# Editing a minibinder against ribonuclease H

The target is ribonuclease H from Myxococcota.

Target sequence: MEASDPIVVYTDGACTGNPGPAGLGVVIRDGDDRRELSEYLGDATNNIAELTAILRALETLADTAGATDRPVHLHTDSSYSIGVLTKNWKAKANQELIARIKRVAQAFRHLQFVKVKGHAGVPDNERADELARAAIDRRR

Starting binder: DEEILREASEFVKEKGRERGLSEAAINLFDIEDMIAKFREGLEALSDDELADVDDLMDEFFDRVFRRGASLAMDQLNDYLQSTFKQVVRAKRRQ

This is the structural model for those sequences.
Amino acid sequence: MEASDPIVVYTDGACTGNPGPAGLGVVIRDGDDRRELSEYLGDATNNIAELTAILRALETLADTAGATDRPVHLHTDSSYSIGVLTKNWKAKANQELIARIKRVAQAFRHLQFVKVKGHAGVPDNERADELARAAIDRRR
Amino acid sequence: DEEILREASEFVKEKGRERGLSEAAINLFDIEDMIAKFREGLEALSDDELADVDDLMDEFFDRVFRRGASLAMDQLNDYLQSTFKQVVRAKRRQ
Repeated sequence: MEASDPIVVYTDGACTGNPGPAGLGVVIRDGDDRRELSEYLGDATNNIAELTAILRALETLADTAGATDRPVHLHTDSSYSIGVLTKNWKAKANQELIARIKRVAQAFRHLQFVKVKGHAGVPDNERADELARAAIDRRR
Repeated sequence: DEEILREASEFVKEKGRERGLSEAAINLFDIEDMIAKFREGLEALSDDELADVDDLMDEFFDRVFRRGASLAMDQLNDYLQSTFKQVVRAKRRQ
């Protein structure tokens, strides 16, 4: 086998109110292997939830043997996240969280961010949304 | 201050009440009413129109954020993106 296929990641944040109770969802696919995260964030804004979902996905992969040397395609429907992480958007909010994400991302040799159109009905993106909302429903 | 737009809205609304304006006039400055109207507008759009609005919002904020936007613009982006996302997800679940 050649070099491994990319690890495919979908992240999503959700909140009820903005700010308000928030959650994150992550789907990680590695061939036939699948991992999911669903975490309650307390009160947060939508953009904090989106960024934190990305952070948690990268942290999870950084703790996974060999993952940082492989291609990683991280999908998000958050233009804000892509902008502040990849397009030199000079946000005034969330600077410490953004810097933390960038530091974790440095471990990855082949990380790509991919914009998902939320209206396109991509199943793994919809699953990440379900996971984020389930975390809010549990409040834990 | 993470609540710049809401604080400015409440200040102006209180000033309007002091001037004796009607609730309808005061609510022109209400952030929650603005968000509700934005949501209602999005709910009336087709999937193709929503895709276009998504692209236009991205273009608008790309121009704003590349030039060093204020914290208020970060908060506006947060309100609009959250509302857009909620509408898109709700339409898909129907």

Nothing here is measured: structures and outcomes alike are computed predictions.

## D58→E

Problem: Suppose the starting binder receives D58→E. Would that be an upgrade for binding?

Solution: Yes, a predicted upgrade. In binder helix 4, D58 only grazes target S79 and W89. Glutamate packs against target S79 and forms a salt bridge with K87, probably thanks to its extra reach. Binder Q81 also gains a hydrogen bond to target S79. This mutant becomes the running best.

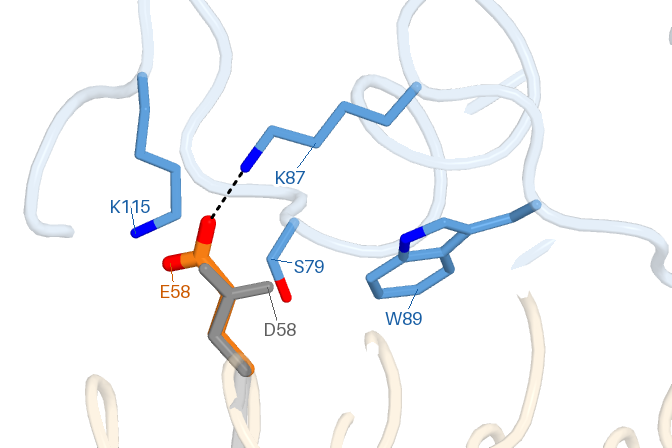
D58→E beside target S79, K87, W89 and K115, with the old side chain gray, the new one orange and target residues blue. Each close-up shows one of several predicted models, with close polar atoms joined by dashes; the text goes by what most predictions agree on, which may be fewer bonds.

## D78→E

Problem: How does the D78→E mutant bind compared with the running best?

Solution: More weakly, in the prediction. From binder helix 5, D78 hydrogen-bonds to target N18, T45, N47 and the N46 and N47 backbone. Glutamate keeps these bonds, but binder N77 loses its packing against target Y80. The longer side chain may fit less comfortably.

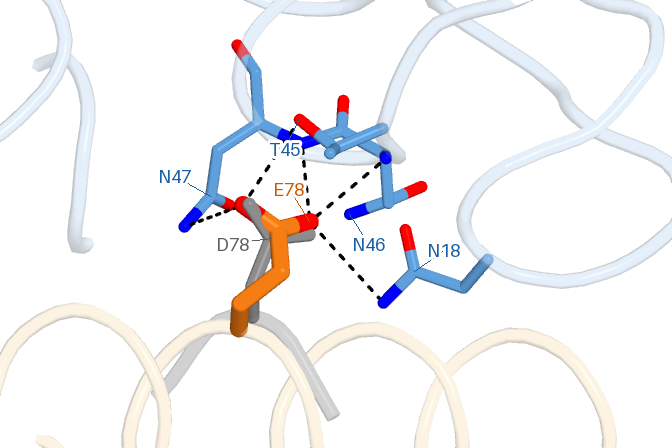
D78→E with target N18, T45, N46 and N47.

## G68→Q

Problem: Good or bad for binding: G68→Q?

Solution: Neither, as modelled. Both residues merely brush target K90 from a binder loop. Binder A69 gains packing against target K90 and K92, while binder D74 loses it against target A91. The edit is not kept.

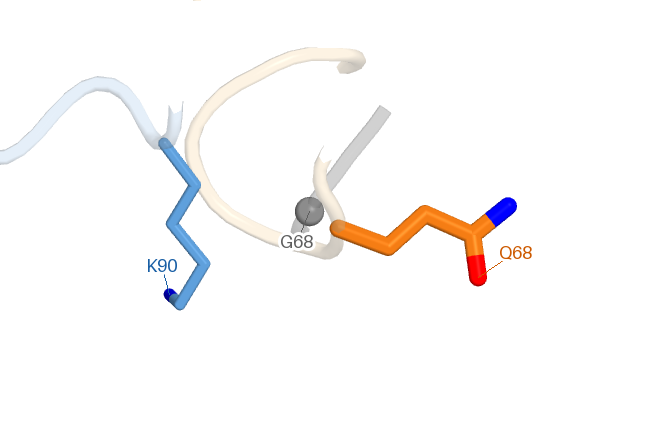
G68→Q near target K90.

## R66→E

Problem: Is the R66→E mutant a better binder than the running best?

Solution: No, it is predicted to be far poorer. In binder helix 4, the backbone of R66 hydrogen-bonds to target K90, and that bond disappears with glutamate. A new salt bridge from binder D62 to target K87 apparently cannot compensate.

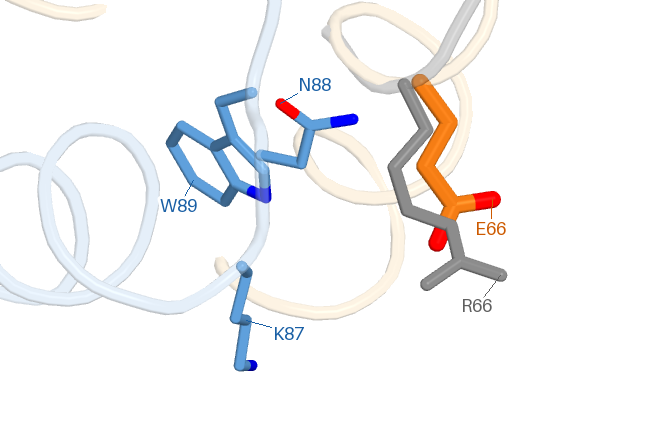
R66→E with target K87, N88 and W89.

## D74→P

Problem: Could D74→P give the binder a tighter hold?

Solution: No, the predicted hold is much looser. D74, in binder helix 5, lies against the target's A91–A93 loop and hydrogen-bonds to its backbone at K92 and A93. Proline keeps only the A93 packing. Its ring cannot make those bonds and may also distort the helix.

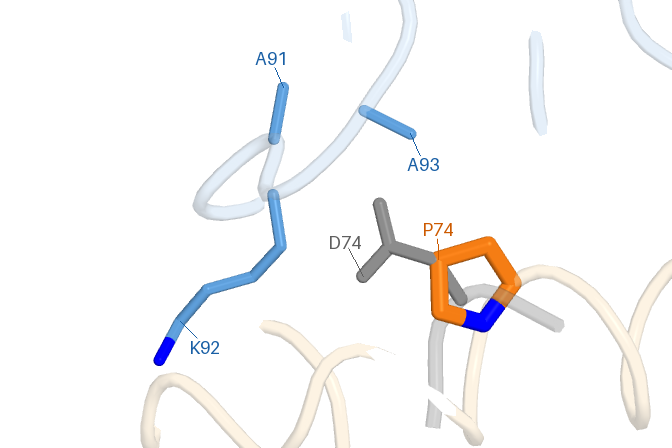
D74→P with target A91, K92 and A93.

## F84→W

Problem: Would swapping in F84→W upgrade binding?

Solution: No, the prediction is more of a wash. F84, in binder helix 5, scarcely reaches target H119. Tryptophan rests against target G118, but binder D78 loses a hydrogen bond to target N47, perhaps cancelling any gain. The edit is not kept.

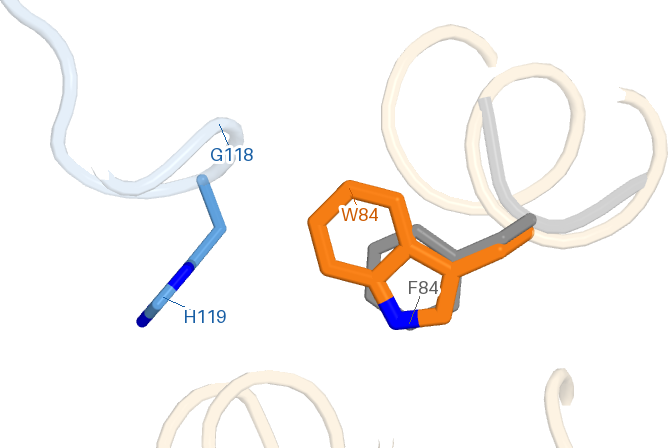
F84→W beside target G118 and H119.

## F65→Y

Problem: How does F65→Y compare with the running best for binding?

Solution: It is predicted to bind more weakly. Either ring in binder helix 4 packs against target W89 and A91, and the backbone bond to target K90 persists. Tyrosine adds contact with target Y80, but binder R66 loses its backbone bond to target K90. Accommodating the hydroxyl may shift this segment.

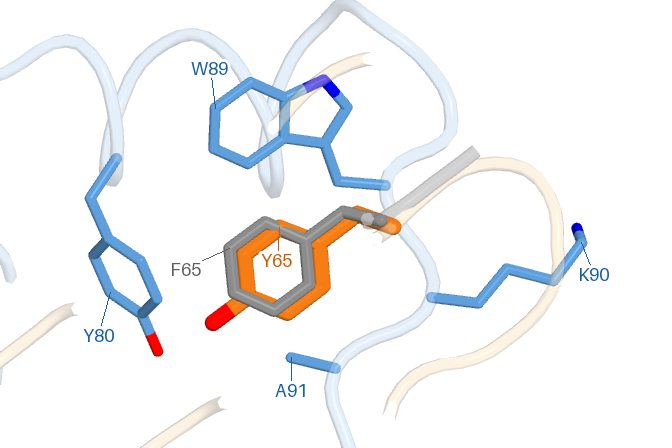
F65→Y with target Y80, W89, K90 and A91.

## R66→F

Problem: Is R66→F good or bad for binding?

Solution: Very bad, by prediction. Like glutamate, phenylalanine loses the backbone hydrogen bond to target K90. Arginine may help position this part of the binder, though the contacts hardly explain so large a drop.

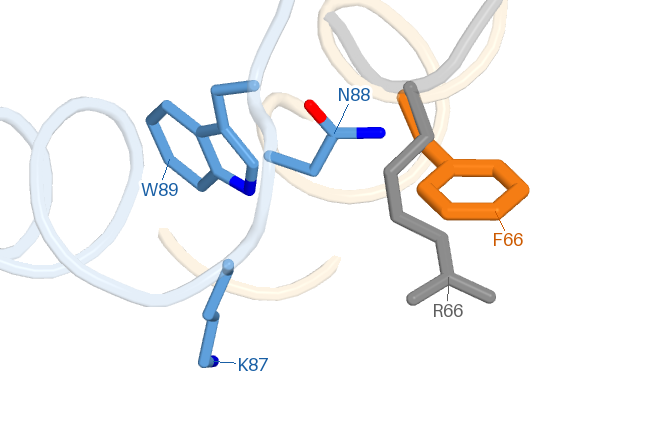
R66→F with target K87, N88 and W89.

## Q86→L

Problem: Does Q86→L make a better binder than the running best?

Solution: No, a far poorer one is predicted. Q86, in binder helix 5, only skims target C15, yet the mutant cannot be placed reliably on the target. The contacts do not explain why.

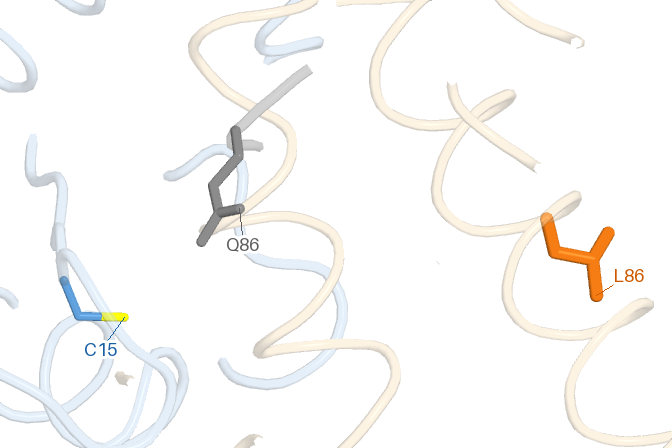
Q86→L overlaid on the earlier design's pose, near target C15.

## D62→L

Problem: Could D62→L tighten the binder's hold?

Solution: No, a much looser hold is expected. D62, in binder helix 4, both packs against and hydrogen-bonds to target W89. Leucine's side chain cannot accept that bond, which may be why no dependable binding arrangement emerges.

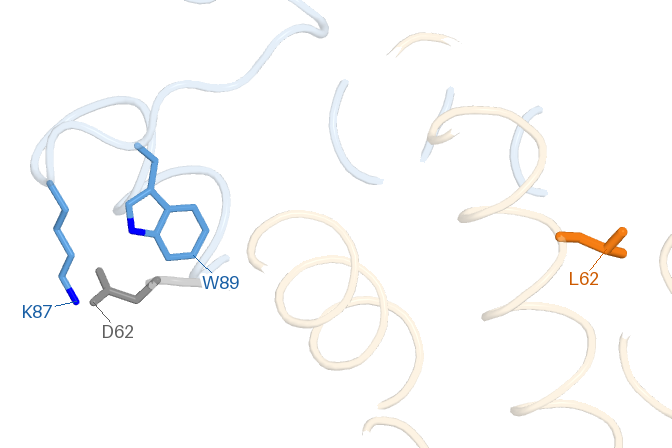
D62→L overlaid on the earlier design's pose, with target K87 and W89.

## D74→S

Problem: Suppose the binder takes D74→S. Is that an upgrade for binding?

Solution: No, a large predicted downgrade. Serine keeps the bond to the target's K92 backbone and the packing against A93, but loses the A93 bond and A91 contact. Binder R66 and D78 also lose hydrogen bonds. Short, neutral serine seems unable to span this target loop.

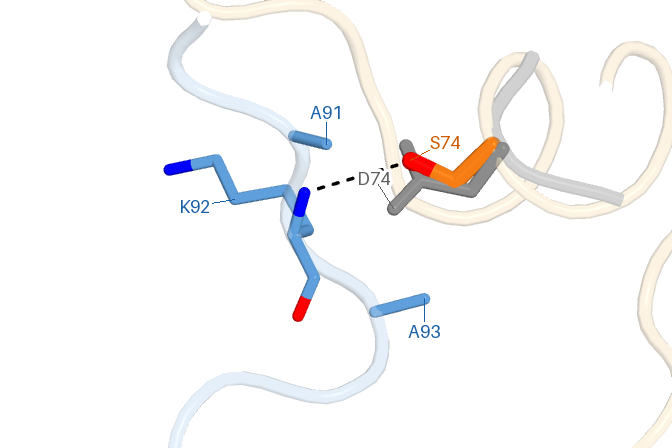
D74→S with target A91, K92 and A93.

## D78→N

Problem: How does the D78→N mutant bind relative to the running best?

Solution: More weakly, as computed. Asparagine preserves the bonds to target N18 and the target backbone, but loses those to the T45 and N47 side chains. It replaces an accepting oxygen with a donor group, which probably suits these partners less.

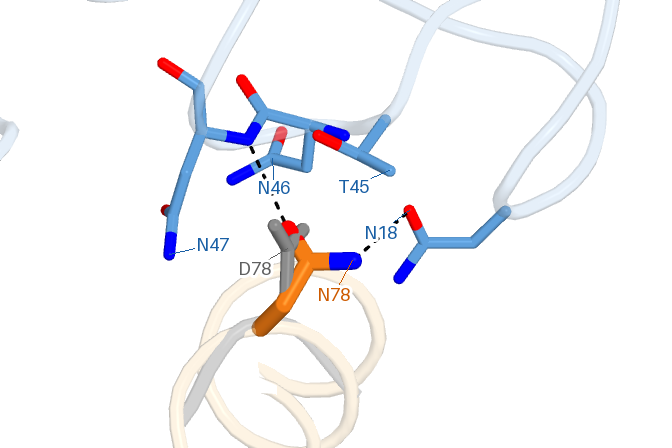
D78→N with target N18, T45, N46 and N47.

## A51→R

Problem: Good or bad for binding: A51→R?

Solution: Bad, in the prediction. A51, in binder helix 4, sits against target H119. Arginine keeps that contact and adds a hydrogen bond from its own backbone, so the contacts leave the decline unexplained.

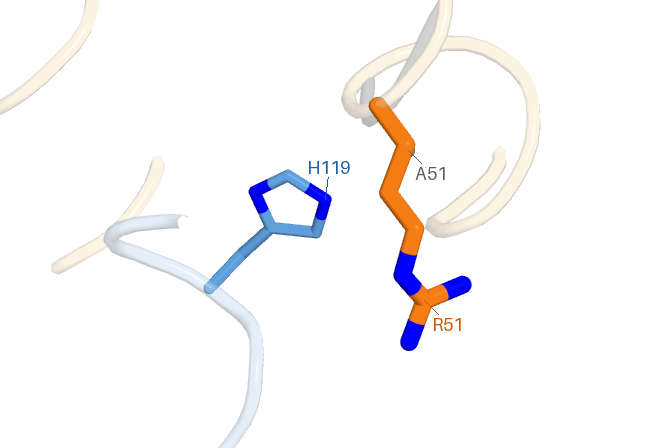
A51→R beside target H119.

## D74→L

Problem: Is the D74→L mutant a better binder than the running best?

Solution: No, it is modelled as far poorer. Leucine packs against target Y80, A91 and A93 but forfeits aspartate's bonds to the K92 and A93 backbone. Binder F61, R66 and L71 lose contacts too. Hydrophobic packing seems a poor substitute for polar anchoring here.

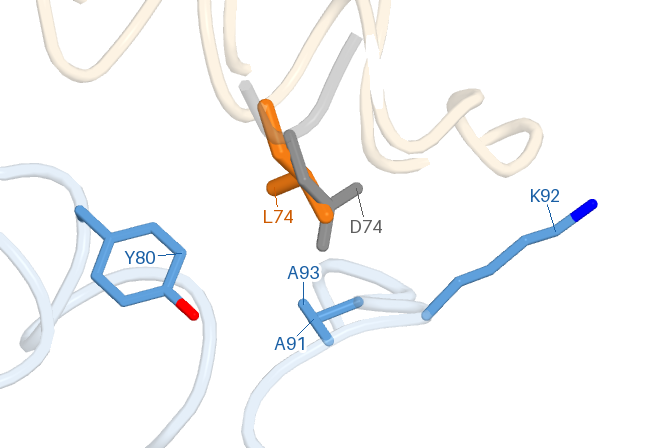
D74→L with target Y80, A91, K92 and A93.

## L80→Q

Problem: Could L80→Q give a tighter hold on the target?

Solution: No, the computed hold is far looser. L80, in binder helix 5, has no consistent target contact, yet glutamine leaves the complex's arrangement uncertain. A polar residue might disturb the binder's own packing, but the interface offers no explanation.

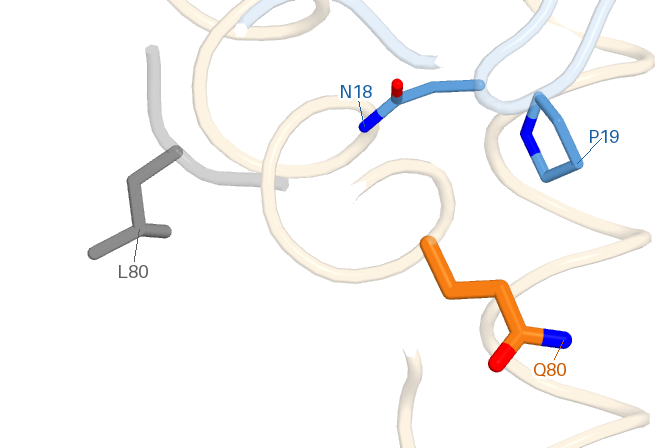
L80→Q overlaid on the earlier design's pose, with target N18 and P19.

## N77→Y

Problem: Would N77→Y be an upgrade for binding?

Solution: No, a steep predicted downgrade. N77, in binder helix 5, hydrogen-bonds to target N47 and leans on Y80. Tyrosine contacts target Y80 and W89 but gives up the bond. Its bulk may displace neighbours: binder F61 loses target W89, and binder Q81 its bond to target S79.

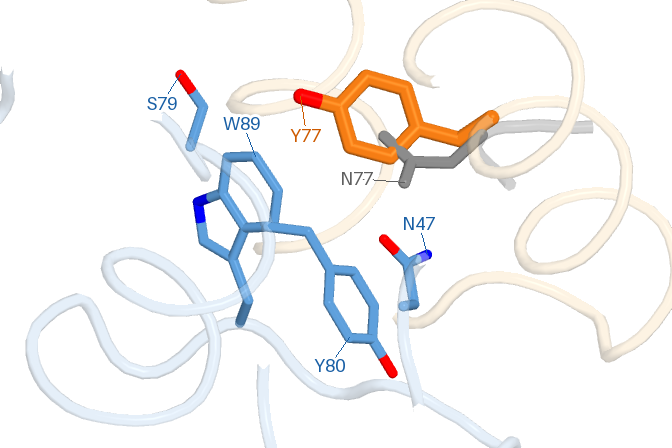
N77→Y with target N47, S79, Y80 and W89.

## D78→L

Problem: How does the D78→L mutant bind compared with the running best?

Solution: Far more weakly, by prediction, and its placement on the target is unreliable. Leucine's nonpolar side chain cannot reproduce aspartate's hydrogen bonds around target N18 and T45–N47, the likely cause.

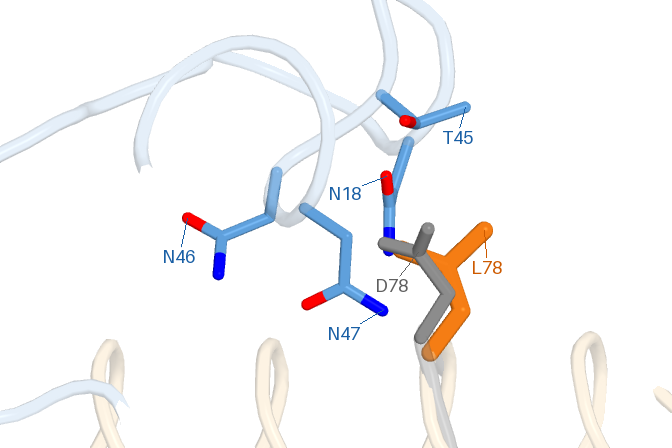
D78→L overlaid on the earlier design's pose, with target N18, T45, N46 and N47.

## D74→E

Problem: Is D74→E good or bad for binding?

Solution: Neither, as predicted. Glutamate retains aspartate's packing and hydrogen bonds at the target's A91–A93 loop, suggesting that the carboxylate matters more than its exact reach. The edit is not kept.

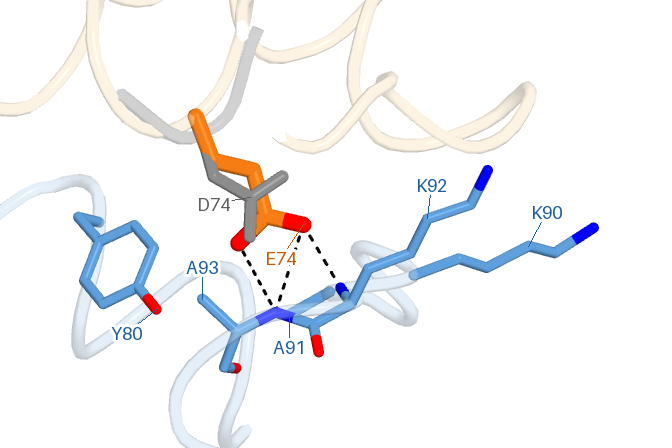
D74→E with target Y80, K90, A91, K92 and A93.

## F84→Y

Problem: Does F84→Y make a better binder than the running best?

Solution: Yes, it is predicted to be far better. Tyrosine, like phenylalanine, only grazes target H119. Binder R66 even loses its bond to target K90, and binder D78 its packing against target T45, so the contacts do not explain the gain. The edit is kept.

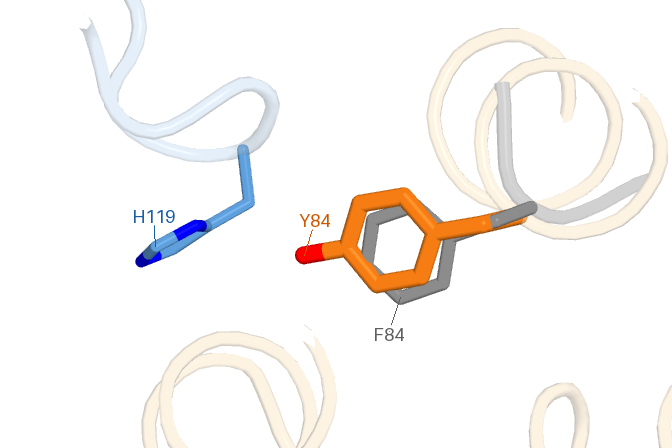
F84→Y beside target H119.

## D58→E + F84→Y

The overall best design carries D58→E + F84→Y and is predicted to bind far better than the start, through a confidently modelled interface.

Final binder: DEEILREASEFVKEKGRERGLSEAAINLFDIEDMIAKFREGLEALSDDELADVDDLMEEFFDRVFRRGASLAMDQLNDYLQSTYKQVVRAKRRQ

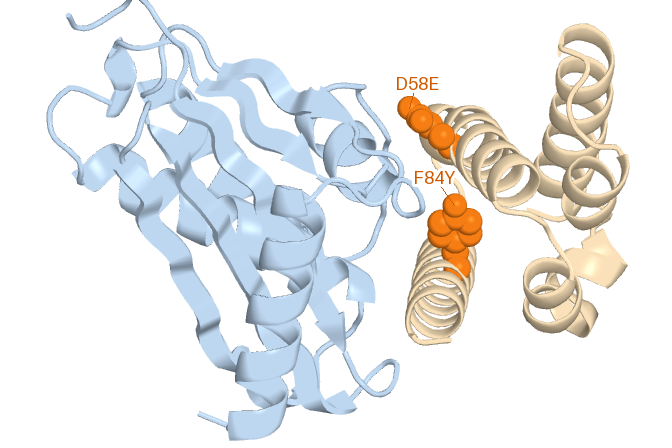
The final complex, with the target pale blue, the binder pale orange and the side chains changed by D58→E + F84→Y as orange spheres.

## What this target wants from a binder

In binder helix 5, the predictions favor carboxylates facing the target's backbone: aspartate or glutamate at 74, and specifically aspartate at 78. They prefer compact, polar asparagine to tyrosine at 77, and tyrosine to phenylalanine or tryptophan at 84. Binder K85, R89 and R92, never edited, form salt bridges with the target's acidic D12, E50, D77, E126 and D129.

In binder helix 4, they favor glutamate at 58 to reach target K87, hydrogen-bonding aspartate at 62 and phenylalanine at 65 against target W89, arginine at 66 and small alanine at 51. Binder D54 and D55, also unedited, pair with target K115 and K117.

The predictions argue against trading hydrogen bonds for hydrophobic bulk, and against assuming that binder residues with little target contact, such as L80 and Q86, are free to change.